# Tuning a minibinder against a phasin domain

The target is a phasin domain-containing protein from Magnetospirillum.

Target sequence: MSNAKIISHERFLMFRSAVELQRAADGLRAMTVAFDRFNQVVDSACEMARTSLIEAEQTLSHRSGRAAEERNRTLDILEQGDIEAMIAERDRLLLAQDRDCRTCPDYAPARPDGCRRSLIDCPNVQPG

Starting binder sequence: SPREREIETLNKQRRDSLSLALLLIDLVRGSGEGAPEAEREIREAHRELDDALRARIEELRAAA

Computed backbone of the complex, before any changes:
């Protein structure tokens, strides 16, 4: 009678530890997969920007001269990997879009960030 | 504590990946053909990454 109970207790504790380890491993695996995909998208975006810069340089027109300079600056910051520089570049680009958040429907001056939305949900960064 | 420090690291990764995603969106918007699809891919990949980071944070909080 008690032998099965004793074995069950030890096996239960080991089972719980194994389940906890499996959950941690699954979570790490999910994060790794998501990081790998995000890094692939980063590489593709940088390659698209570099291709666009090369095309602009081969063209004698001025159709993307200003944009090429801005893309080159952003690419340099991304290659350096300096987080503070990336945050500063993001802020510069938001201001350079000549947008006044004070006239936006989501403006919320009582909030620390001044906005009801997260930046990823901002209409200015959404497609069309 | 080590758990709280891990949560802080994960939240920093969420902020940094958001900043990078926003830079990438701005970068591809200037690249012409293919830009809308590239922007959608950036948003989807960032959303999946942020979801995974949030899930890990909630797991650590639940273990407390």

Every structure and binding effect described here comes from computation rather than measurement.

## 1. Both binder helices

What happens with L27V/A45I/E48V/E59Y? The combination is predicted to be severely damaging, with no reliable bound structure. Binder L27 originally rests against target A49, R71, T74 and L75, and binder A45 against target R37, F38 and V41. Valine may fall short at the first site and isoleucine crowd the second, while E48V removes a salt bridge to target R37. Binder E59 hardly participates.

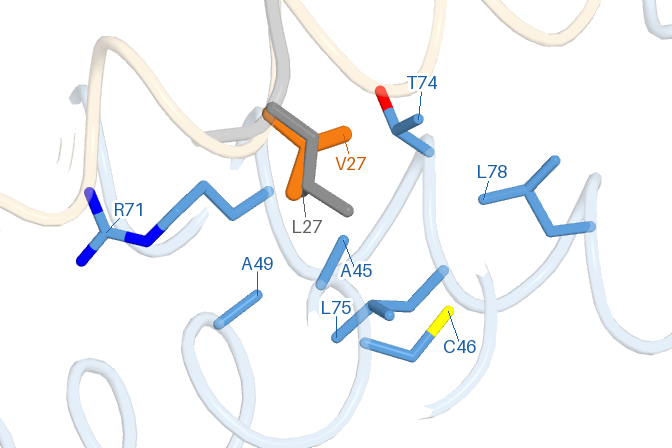
L27V laid onto the earlier pose near target A49, R71, T74 and L75, with the old side chain gray, the new one orange and target residues blue. Throughout, dashed lines are the polar contacts of just the one model drawn; the discussion ignores those that don't recur across predictions.

## 2. Two leucines

How does L23E/L49Y fare? It is predicted to be highly damaging and cannot be placed with confidence. Binder L23 lies against target T74, M86 and E89, where glutamate could meet a like charge. Binder L49 sits among target A34, F35 and F38, which may not accommodate tyrosine.

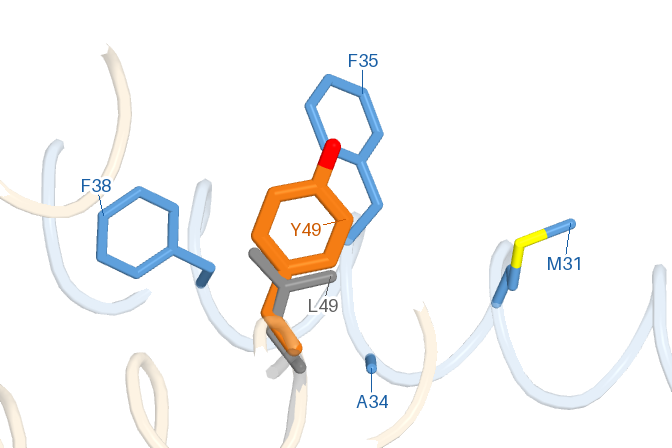
L49Y with target M31, A34, F35 and F38.

## 3. Isoleucines in the second helix

What about E39I/R43I? The pair is predicted to be damaging, and the binding mode becomes uncertain. Binder E39 only grazes target Q126, whereas binder R43 hydrogen-bonds to the backbone of target I120. Isoleucine's side chain cannot make that bond, though its loss need not be the cause.

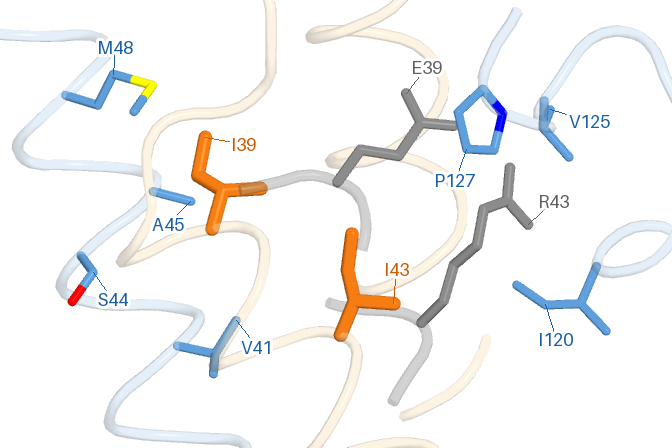
E39I/R43I laid onto the earlier pose near target V41, M48, I120 and P127.

## 4. Four glutamates

What does E33R/E39F/E44R/E48Q do? It is predicted to be very damaging, leaving no dependable complex. Binder E33 and E39 are peripheral, but binder E44 and E48 both form salt bridges with target R37. Reversing one charge and neutralizing the other plausibly turns attraction into repulsion.

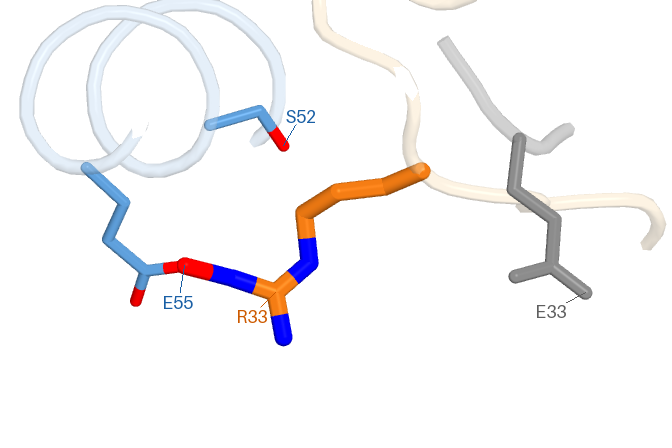
E33R with target S52 and E55.

## 5. The end of the first helix

And R29L alone? This substitution is predicted to be damaging, with the binder's placement in doubt. Binder R29 merely brushes target Q126 and P127, so the contacts offer little explanation.

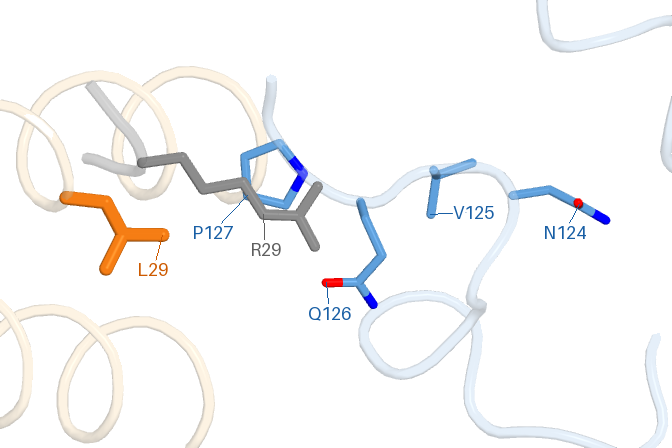
R29L with target N124, V125, Q126 and P127.

## 6. Early in the first helix

What follows from L10H? The change is predicted to be severely damaging, and no trustworthy arrangement emerges. Binder L10 scarcely reaches target M31. Perhaps leucine supports the binder's own fold, but the interface does not account for the result.

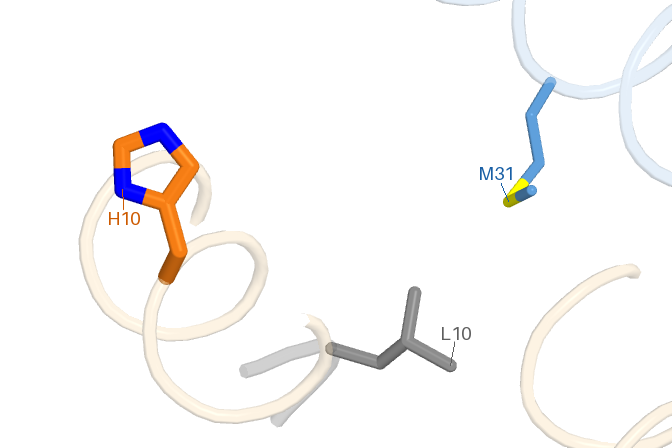
L10H laid onto the earlier pose beside target M31.

## 7. Changes of size and charge

How does L18A/R43Y/A52M/R56L turn out? Together they are predicted to be strongly damaging, without a clear binding mode. Binder L18 and R43 both engage target I120, while binder A52 and R56 lean on target M31. Both patches are altered at once, so no single substitution can be blamed.

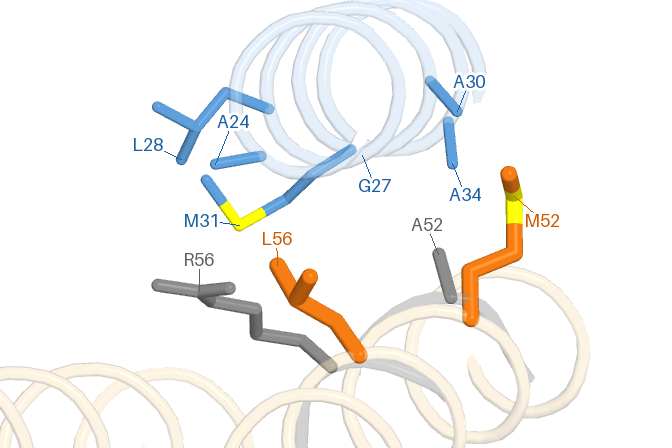
A52M/R56L with target A24, A30, M31 and A34.

## 8. Two small residues

What is the effect of S19T/A45L? This pair is predicted to be highly damaging, and its position on the target is unresolved. Threonine could in principle keep the hydrogen bond from binder S19 to target R90. Leucine, like isoleucine in step 1, may be too large against target R37, F38 and V41, though neither is tested alone.

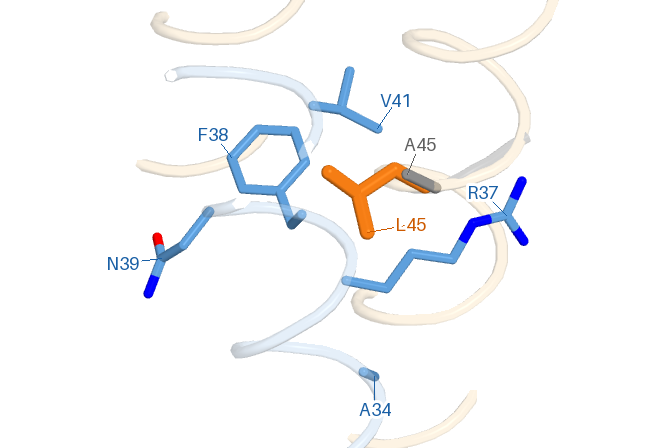
A45L laid onto the earlier pose near target R37, F38 and V41.

## 9. Position 43

What does R43Q do by itself? It is predicted to be advantageous and becomes the best design so far. The hydrogen bond to target I120 disappears, glutamine finds no lasting partner, and the binder shifts on the target. The gain may come from that repositioning, since the local contacts do not explain it.

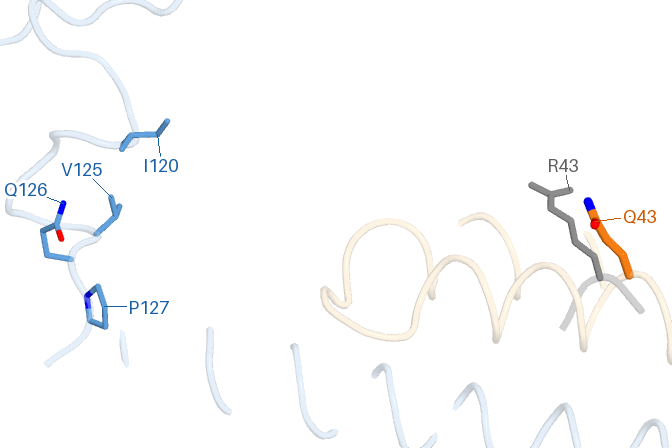
R43Q with target I120, V125, Q126 and P127.

## 10. The central face

With Q43 in place, what comes of L20H/L24Q/S31Y/L49M? The set is predicted to be severely damaging and yields no convincing complex. Binder L20 and L24 cover target V42, with L20 also on F38, and polar replacements probably suit this oily surface poorly. The set also adds bulk beside target M48 and replaces the binder leucine against target A34, F35 and F38.

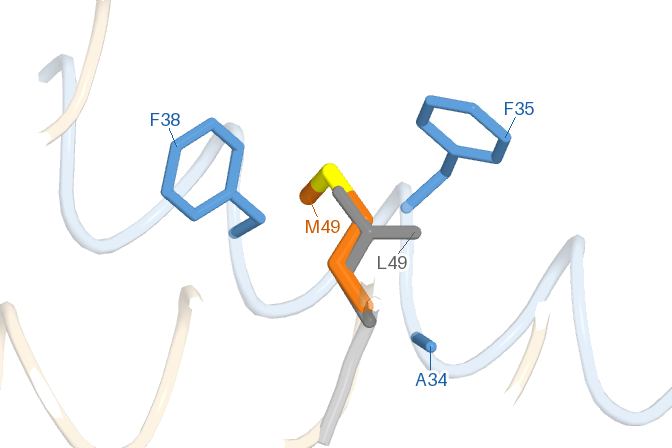
L49M laid onto the earlier pose near target A34, F35 and F38.

## 11. Two serines

What about S17T/S31A? These substitutions are predicted to be tolerated, leaving the design about level, and are not kept. Binder position 17 still meets target F38, and position 31 still meets target M48. Elsewhere, binder L20 loses touch with target V42.

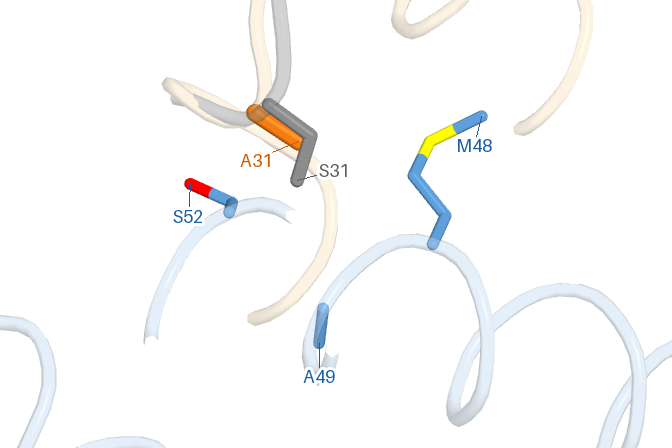
S31A with target M48, A49 and S52.

## 12. Positions 24 and 35

How does L24E/A35L perform? It is predicted to be very damaging, with no dependable fit. Binder A35 is only at the fringe of target M48, but binder L24 sits on target V42. Burying a charge there is likely costly, consistent with step 10, where glutamine takes this position.

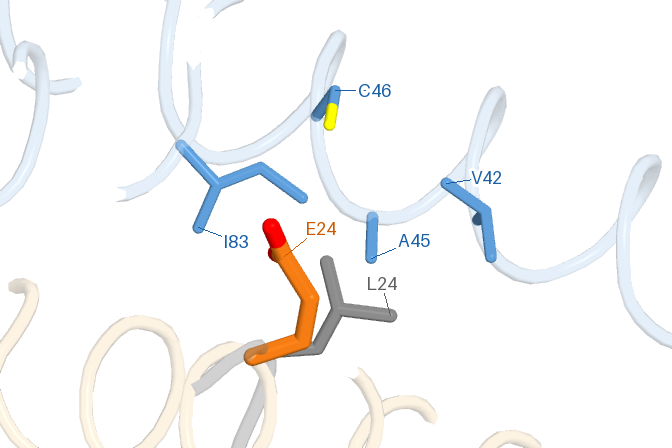
L24E laid onto the earlier pose near target V42, A45, C46 and I83.

## 13. Larger side chains

What happens with L18Y/L23Y/Q43R/A52I? The combination is predicted to be advantageous and is carried forward, with the binder shifting again. Binder L18 has no persistent contact in the Q43 design, whereas Y18 reaches target L94, L119 and I120 and hydrogen-bonds to the L119 backbone. Binder position 23 moves from target E84 and I87 to M86, E89 and R90. The restored R43 regains its bond to target I120, and binder I52 stays on target M31.

Binder S19 also gains a hydrogen bond to target D91, while binder D26 loses its bonds to target R90. Broader packing probably outweighs the losses, but the credit belongs to the whole set.

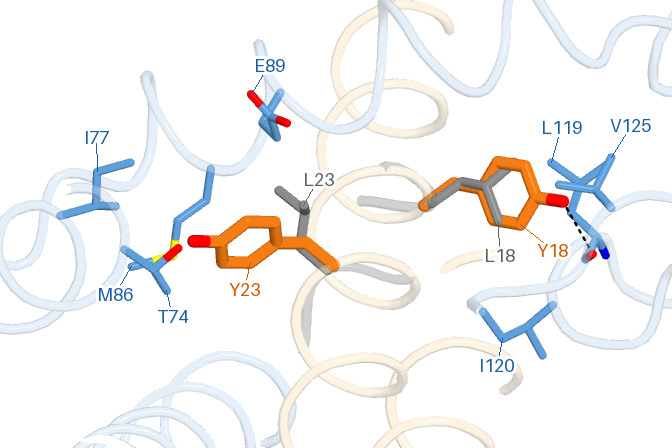
L18Y/L23Y, with the old binder laid onto the new pose, near target M86, E89, L119 and I120.

## 14. Position 50

What does D50M bring? It is predicted to be strongly damaging. Binder D50 only skims target L119, and methionine finds no regular partner. Although binder I52 gains target A34, binder Y18 and S19 lose their hydrogen bonds to target L119 and D91, and binder L20 leaves target F38. The harm therefore seems indirect.

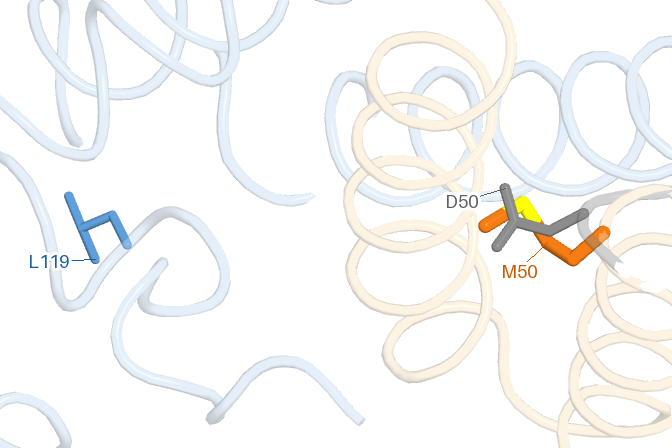
D50M beside target L119.

## 15. The serines again

How does S17T/S31A fare in the step 13 design? Here it is predicted to be advantageous, giving a new best design so far. The target partners remain F38 and M48, and this time no loss appears elsewhere. Slightly less polar side chains may suit these hydrophobic neighbors better in the shifted pose, though the contacts alone do not show why.

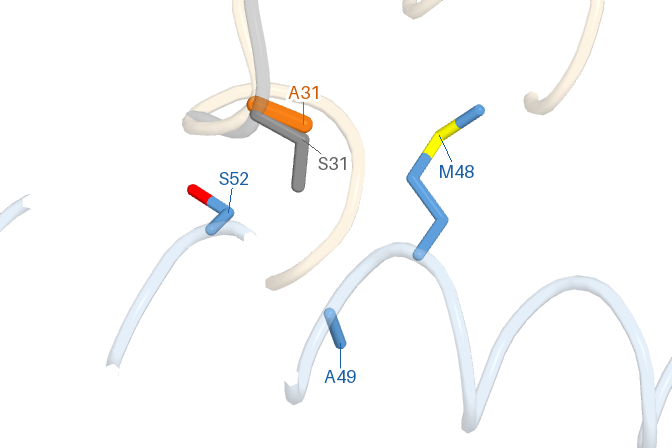
S31A with target M48, A49 and S52.

## 16. Positions 17 and 18

What is the result of T17V/Y18L? The pair is predicted to be damaging. Binder V17 keeps target F38, but L18 fails to hold target L94, L119 and I120. Binder Q13, R14 and L22 also lose their contacts with target F35, D113 and L94, respectively. The missing tyrosine is the likelier cause, although it is not isolated.

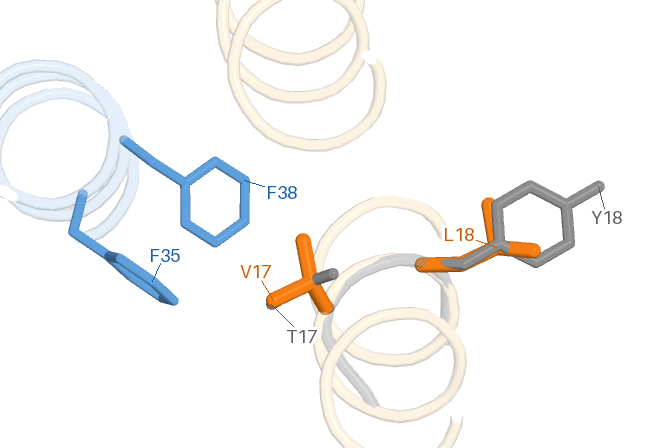
T17V/Y18L, with the old binder laid onto the new pose, near target F35 and F38.

## What this target wants

The best design overall comes from step 15 and carries S17T/L18Y/L23Y/S31A/A52I. It is predicted to be far better than the start, with a confidently modelled interface.

Final binder sequence: SPREREIETLNKQRRDTYSLALYLIDLVRGAGEGAPEAEREIREAHRELDDILRARIEELRAAA

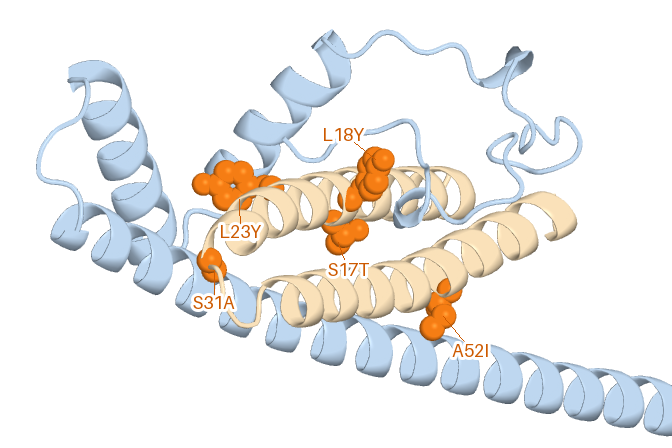
The final complex, with the target pale blue, the binder pale orange and side chains that differ from the start as orange spheres.

The predictions favor a hydrophobic center, with binder leucines 20, 24, 27 and 49 covering target F35, F38, V42, A45 and L78, and binder I52 on target M31. Around it, they favor tyrosine at binder position 18, against target L94, L119 and I120, and at 23, against target M86, E89 and R90. Small side chains suit binder positions 17 and 45, beside target F38, and 31, beside target M48.

At the rim, they favor binder E44 and E48 paired with target R37. In the final model, binder S19 also bonds to target D91, binder D26 again pairs with target R90, and binder R43 holds the target I120 backbone.

They disfavor polar residues in the center, bulk at binder position 45 and loss of the acidic pair, though this evidence comes from combined substitutions. Binder L10, R29 and D50 also appear best left alone, since replacing each is predicted to be damaging despite its slight contact with the target when tested.